# Shaping a nanobody against a DUF3805 protein

How can a binder cover a surface crowded with carboxylates but interrupted by aromatic and aliphatic side chains? Acidic groups need polar partners when water is stripped away, while nonpolar patches need close packing. This site on a DUF3805 domain-containing protein from Flavobacterium poses both problems. No experiment supports the structures or affinities described here; all are computed predictions.

Target sequence: MEIEIVKDNLKKNWNINPYEFWIPLLGEPTENTIYFDSENFENEFGYEKLNRILLEVIIGEIYSFNEAREENVYSQISIREYASLGIFFTNENADWVIYQTHEETIAFAGEKIIAKIKLEWKNWKEKANPWEV

Starting nanobody: EVQLVESGGGLVQPGGSLRLSCVGSGRGYSKYSVGWYRQAPGQEPEFLARISSKNRTFYADSVKGRFTISRDLAKSTVYLQMDYLKPEDTAVYYCNARAFKLASEAWGQGTQVTVSS

Co-folded model of the target and the binder:
Amino acid sequence: MEIEIVKDNLKKNWNINPYEFWIPLLGEPTENTIYFDSENFENEFGYEKLNRILLEVIIGEIYSFNEAREENVYSQISIREYASLGIFFTNENADWVIYQTHEETIAFAGEKIIAKIKLEWKNWKEKANPWEV
Amino acid sequence: EVQLVESGGGLVQPGGSLRLSCVGSGRGYSKYSVGWYRQAPGQEPEFLARISSKNRTFYADSVKGRFTISRDLAKSTVYLQMDYLKPEDTAVYYCNARAFKLASEAWGQGTQVTVSS
């Protein structure tokens, strides 16, 4: 019930099917989507800062979906380097999304989380959207 | 674009083994992760295993200990070794290649695996 609503909102807001590969819009970072190499993110920003930001902006339950169709609900989580299956995290309304891939990228959707990352990471722009086209 | 061709499927008895191959070609193939999925009629595709461009491997719990994924970059080939096969492993097996930073995904056309007496 709640999980089906979450999946509908992921599709509606971001065109995400949480069991499929998701590629945000190509090009420059926007207020709505951005991604980084996980190594650069970890070394220069860090998951401790990310989890503090999540505490500041998250209200309610957190949902996860992975490539093996495992679905989980959390009252709180601590996101860290994910070395397993590709995984999405979001809330019921899909206001924000965090997508960690097996290719060691971390992608973000949602204006509030992205604005805080930009505020707290001086060199974010040099590390954002490292497309290799 | 990357193109993928699966091979190695066939008929095998329960308890037997098969090795599937996924040959890749195209620009930037070495930067793609490659994975295996299977689909039986009337079911959703099931993730089995993936190997990243840095040779990290990932497995679904349902196949850990029985299936092994490996990659030979010199031959542009990813293998799925399947041991202790069971009738429920019967499906069409697909390889899949992904490169997030190239905004690219490719699927093979599939190879049938049938486990039956």
């Amino acid at each position: 019930m709640e999980i089906e609503i979450v999946k509908d909102n992921l599709k509606k807001n971001w065109n995400i099917n949480p069991y499929e590969f998701w590629i945000p819009l190509l090009g420059e970072p926007t207020e709505n989507t951005i991604y980084f190499d996980s190594e650069n993110f970890e070394n220069e920003f860090g998951y401790e800062k990310l989890n503090r930001i999540l505490l500041e902006v998250i209200i309610g339950e957190i949902y996860s979906f992975n490539e093996a169709r495992e679905e989980n609900v959390y009252s709180q989580i601590s996101i860290r380097e994910y070395a397993s299956l590709g995984i999405f995290f979001t809330n019921e309304n899909a206001d924000w999304v965090i997508y960690q891939t097996h290719e060691e990228t971390i992608a973000f959707a949602g204006e509030k989380i992205i604005a805080k990352i930009k505020l707290e990471w001086k060199n974010w722009k040099e590390k954002a959207n490292p497309w290799e086209v | 674009e990357v193109q993928l061709v699966e091979s190695g499927g066939g008929l095998v008895q329960p308890g037997g083994s098969l090795r599937l191959s996924c040959v890749g070609s195209g620009r930037g193939y070495s930067k793609y992760s490659v994975g295996w999925y299977r689909q039986a009629p009337g079911q959703e595709p099931e993730f089995l295993a993936r190997i990243s461009s840095k040779n990290r491997t990932f497995y679904a719990d349902s196949v850990k200990g029985r299936f092994t994924i490996s990659r030979d970059l010199a031959k542009s080939t990813v293998y799925l070794q399947m041991d202790y096969l069971k009738p429920e492993d019967t499906a069409v097996y697909y390889c899949n290649a992904r490169a997030f930073k190239l905004a690219s995904e490719a699927w093979g056309q599939g190879t049938q695996v049938t486990v039956s007496s």

Residues are numbered sequentially along each chain, not by an antibody scheme. Each design is made from and compared with the current lead, initially the starting nanobody.

## 1. S33Q and R50N

The binder's S33, in CDR1, grazes target E103. Its R50, in CDR2, forms a salt bridge with target E67 and rests against H102. With S33Q and R50N, predicted affinity falls sharply.

Q33 packs against target H102, but N50 only brushes S84 and H102. Short, neutral asparagine cannot replace the salt bridge, a likely cost, though either replacement could contribute.

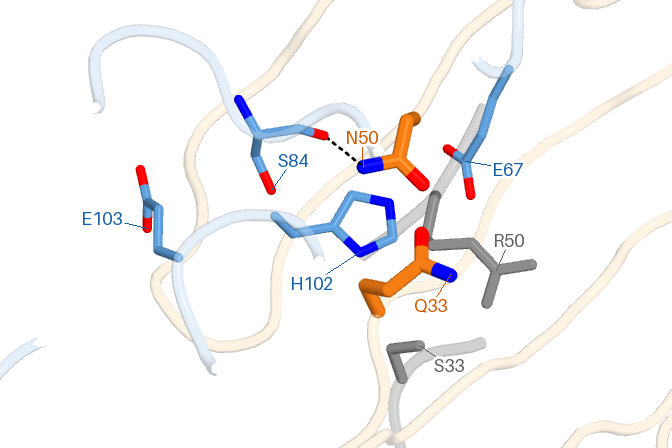
R50N and S33Q near target E67, S84, H102 and E103, with old side chains gray, new ones orange and target residues blue. In every panel, a dashed line is a polar contact in that particular model; the description keeps to bonds found in a majority of the models.

## 2. K101Y and L102K

In CDR3, binder K101 pairs with target D37 and E132, packs against Y35 and T105, and bonds backbone to backbone with E132. Binder L102 also leans on E132. Introducing K101Y and L102K makes predicted affinity fall steeply.

Y101 hydrogen-bonds to target D37 and keeps the backbone link, but the salt bridges vanish, and K102 merely packs against E132. Moving the charge one residue along apparently does not compensate. Binder R50 also loses its pairing with target E67.

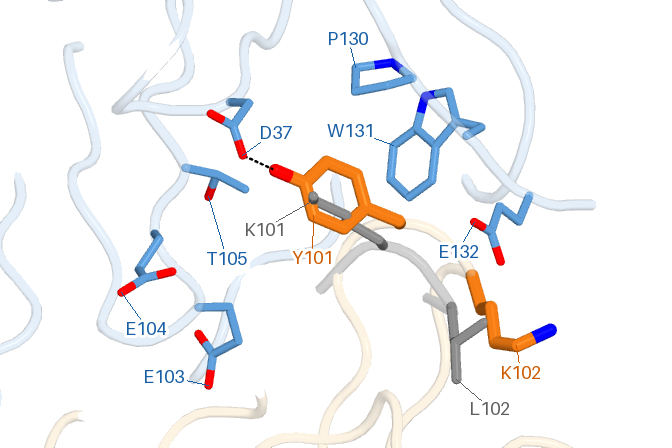
K101Y and L102K beside target D37, T105, P130 and E132.

## 3. R50Q and R98K

Binder R50 and R98, the latter in CDR3, both form salt bridges with target E67, and R98 also lies against F21. Under R50Q and R98K, predicted affinity falls by a wide margin.

The nanobody cannot be placed reliably, so there are no new contacts to interpret. Disturbing both charged partners of target E67 may be too much, but the effects cannot be separated.

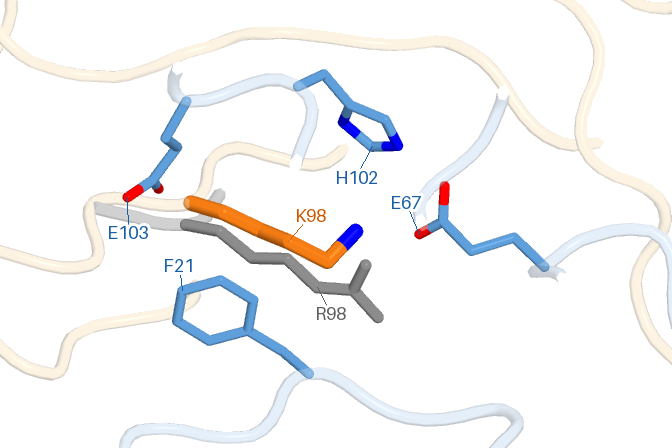
R98K with target F21, E67, H102 and E103.

## 4. S104F and E105L

Late in CDR3, binder S104 skims target F21 and I23, while binder E105 packs against F21. The replacements S104F and E105L bring a large fall in predicted affinity.

L105 still touches target F21, but F104 finds no lasting partner. Binder K31 and K101 both lose their salt bridges to target E132. The added hydrophobic bulk may shift the loop without burying anything useful.

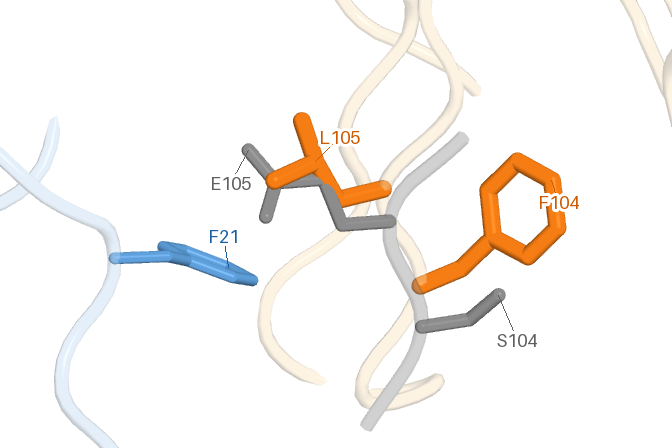
E105L and S104F with target F21.

## 5. R56K and F100V

Binder R56, in CDR2, pairs with target E104. Binder F100, in CDR3, nestles among target F21, P24, Y35, Y99, T101, T105 and W131, and its backbone bonds to E103. With R56K and F100V, predicted affinity falls.

K56 hardly reaches target E104. V100 touches F21, Y35, E103 and T105 but loses the rest of the pocket. Valine probably underfills this space, although the lost salt bridge may also matter.

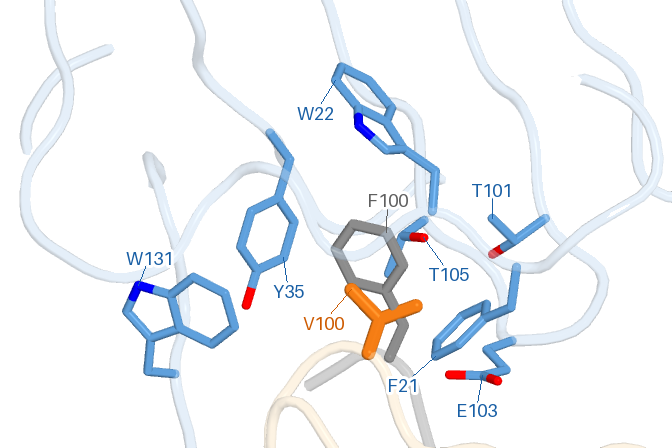
F100V among target F21, Y35, T101, T105 and W131.

## 6. F100K

F100K alone replaces the binder ring that occupies this largely aromatic target pocket. Predicted affinity falls heavily.

No dependable binding arrangement emerges. Burying a charge among nonpolar groups is expensive, and lysine lacks a broad, flat face. Together with the valine design, this suggests a need for both bulk and hydrophobicity.

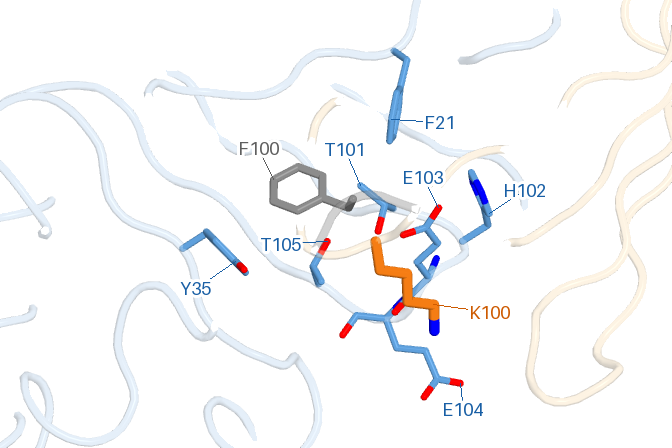
F100K, laid onto the earlier design's pose, near target F21, Y35, T101 and T105.

## 7. R27M

Binder R27, in CDR1, has no persistent contact with the target. After R27M, predicted affinity is essentially unchanged.

Methionine finds no regular partner either, so this position probably lies outside the working interface. The starting nanobody remains the current lead.

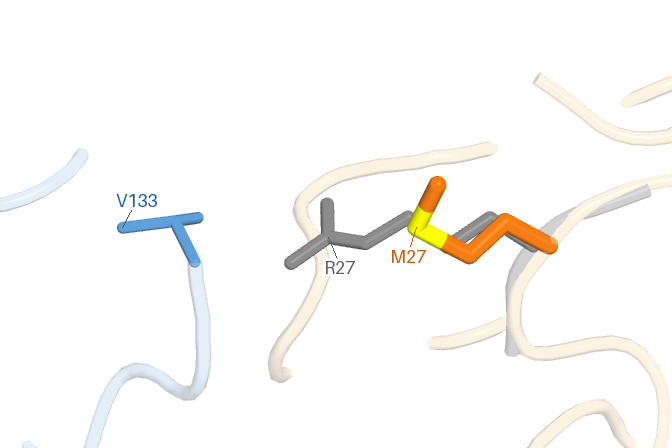
R27M with target V133.

## 8. R98Y and K101R

Binder R98 touches target F21 and pairs with E67, while binder K101 pairs with target D37 and E132. With R98Y and K101R, predicted affinity rises, and both replacements enter the current lead.

Y98 gives up the salt bridge, packs against target F21, I23 and H102, and hydrogen-bonds to the W22 backbone. R101 loses the charge pairing with target E132 but keeps that backbone link and the D37 salt bridge, adding hydrogen bonds to the backbone of E103 and E104. Better nonpolar packing and arginine's wider array of donors are both plausible causes; neither is isolated.

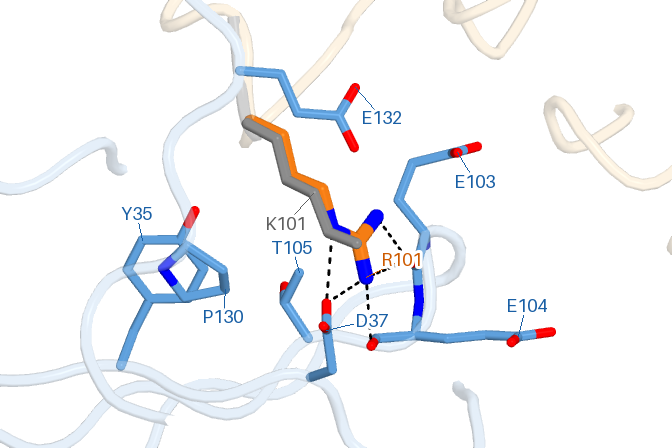
K101R beside target D37, E103, E104 and E132.

## 9. R50Y

In the current lead, binder R50 packs against target F21 and H102 and pairs with E67. R50Y causes predicted affinity to fall.

Y50 packs against target S84, L85 and H102 and hydrogen-bonds to the S84 backbone. However, E67 loses its salt bridge, along with packing from binder framework residues Y37 and F47. The new contacts seem not to repay those losses.

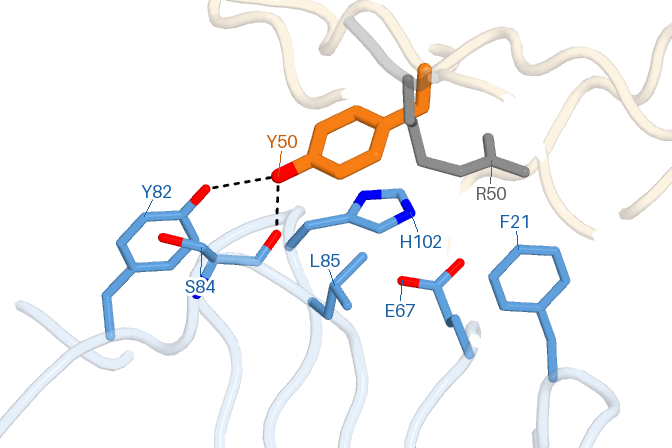
R50Y among target E67, S84, L85 and H102.

## 10. N96Y

Binder N96, at the base of CDR3, makes only glancing contact with target F21. On introducing N96Y, predicted affinity falls a long way.

The tyrosine does pack against target F21, but binder E105 loses that contact, and binder Y37 loses its hydrogen bond and packing with target E67. The ring probably crowds out its neighbors.

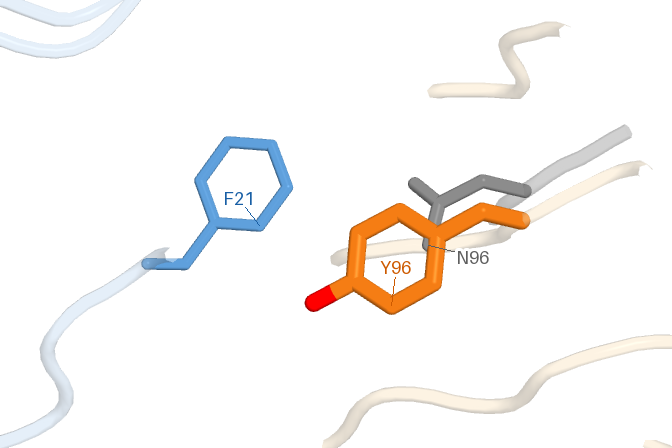
N96Y next to target F21.

## 11. S33Y and A99T

Binder S33 now hydrogen-bonds to target H102 and packs against H102 and E103; binder A99, in CDR3, has no consistent partner. Combining S33Y and A99T produces a steep fall in predicted affinity.

The modelled complex becomes too uncertain to read. Since glutamine at 33 also belonged to a poorer design, space may be tight there, but neither replacement was tried alone.

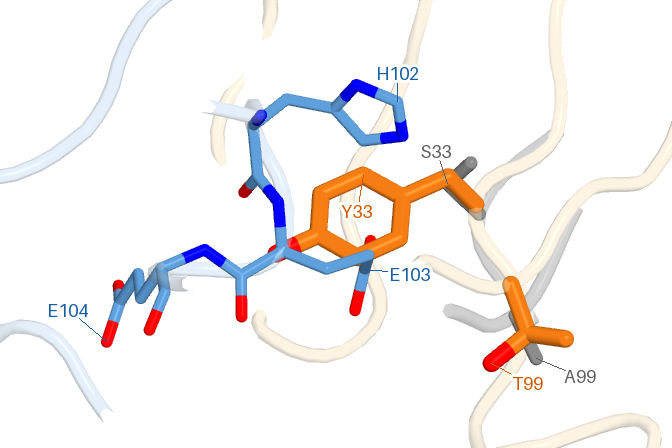
S33Y and A99T, laid onto the earlier design's pose, near target H102, E103 and E104.

## 12. Y98V

Binder Y98 lies against target F21, I23 and H102 and bonds to the W22 backbone. With Y98V, predicted affinity rises. The current lead now carries V98 and R101.

Valine retains only the packing on target F21 and I23. Binder F100 regains target F21 and T101 while releasing Y35 and T105. A compact hydrophobic residue may cover this patch while letting F100 settle better; the tyrosine's hydrogen bond appears dispensable.

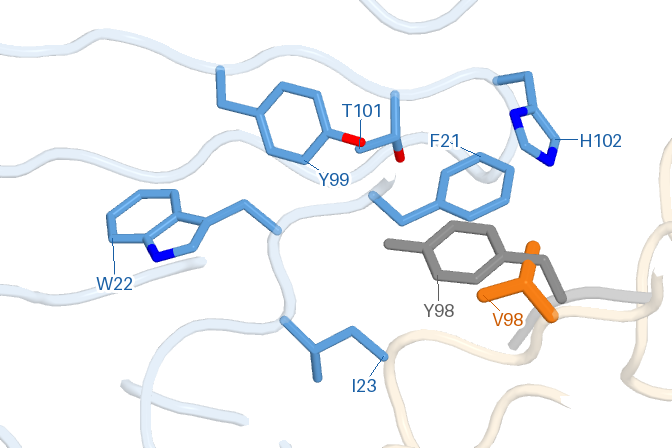
Y98V near target F21, W22, I23 and H102.

## 13. S52T and R101K

Binder S52, in CDR2, lightly touches target H102 and E103. Binder R101 pairs with target D37 and bonds to the backbone of E103, E104 and E132. With S52T and R101K, predicted affinity falls markedly.

T52 packs against target H102, while binder S33 loses that packing. K101 keeps the salt bridge to target D37 but none of the backbone bonds. This suggests arginine offers more than charge, although crowding by threonine could also explain the loss.

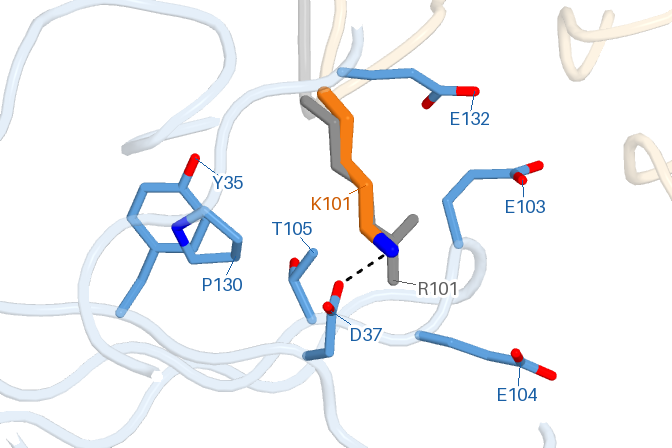
R101K beside target D37, E103, E104 and E132.

## 14. R50Q

Binder R50 packs against target F21, E67 and H102 and forms the salt bridge with E67. For R50Q alone, predicted affinity falls sharply.

Q50 hydrogen-bonds to target H102 but leaves E67, and binder Y37 loses hold of E67 too. Arginine likely anchors a small network around this carboxylate that a neutral side chain cannot sustain.

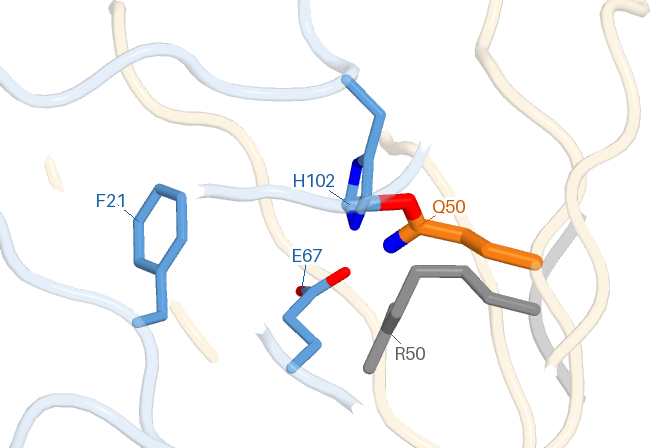
R50Q with target F21, E67 and H102.

## 15. S52H

S52H replaces the binder serine that just grazes target H102 and E103. Predicted affinity falls.

H52 packs against target H102 and hydrogen-bonds to its backbone, while binder F58 loses contact with target A83. These contacts do not clearly explain the result, though both histidine and the earlier threonine fit a preference for something small.

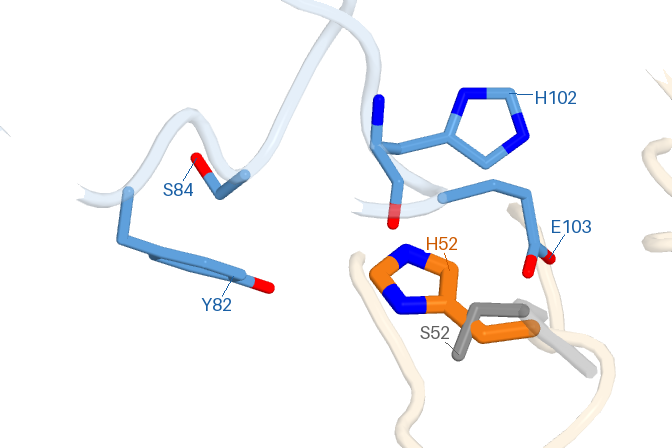
S52H near target Y82, S84, H102 and E103.

## 16. R50K and S104G

Binder R50 pairs with target E67 and touches F21 and H102, whereas binder S104 only skims target I23. Following R50K and S104G, predicted affinity falls substantially.

No credible binding mode is found. Lysine preserves the charge but lacks arginine's reach and flat guanidinium group, and glycine may loosen CDR3. Either could be responsible.

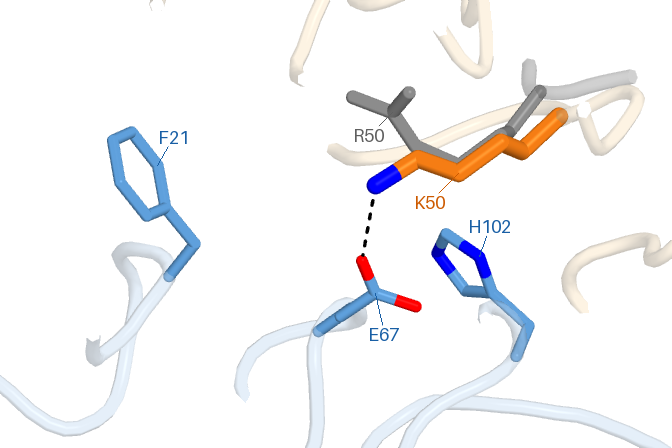
R50K with target F21, E67 and H102.

## 17. R56K

In the current lead, binder R56 no longer pairs with target E104 and only brushes A83. With R56K alone, predicted affinity holds about level, and the current lead is retained.

K56 forms a salt bridge with target E104, perhaps too exposed to water to add much.

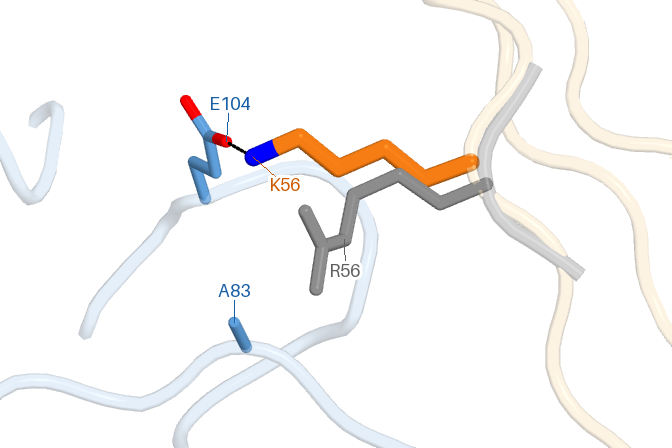
R56K with target A83 and E104.

## What this target wants

The best design overall is design 12, which differs from the start by R98V and K101R. It has higher predicted affinity and a confidently modelled interface.

Its sequence: EVQLVESGGGLVQPGGSLRLSCVGSGRGYSKYSVGWYRQAPGQEPEFLARISSKNRTFYADSVKGRFTISRDLAKSTVYLQMDYLKPEDTAVYYCNAVAFRLASEAWGQGTQVTVSS

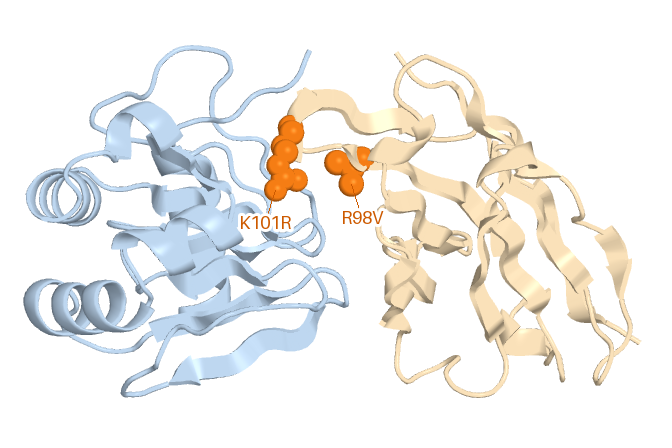
The whole final complex, with the target pale blue, the binder pale orange and side chains that differ from the start as orange spheres.

The predictions favor well-placed arginines beside a snug hydrophobic core. Binder R50, supported by Y37 and F47, engages target E67, and every design that replaces it fares worse. Binder R101 links target D37 to nearby backbone groups, although its benefit is never isolated. Position 100 suits a large nonpolar ring against target F21, Y99 and T101, while position 98 suits a compact hydrophobic side chain against F21 and I23.

Around this core, binder F58 covers target A83 to L85 and H102. Binder K31, E44 and K54 pair with target E132, R69 and E104 respectively, though none is varied. Binder positions 27 and 56 tolerate the single replacements tried.

The predictions argue against charge at binder position 100, a neutral residue at 50, and added bulk at 52 or 96; more tentatively, they favor keeping 33 and 104 as serine. On this surface, a new contact seems worthwhile only when the surrounding network can accommodate it.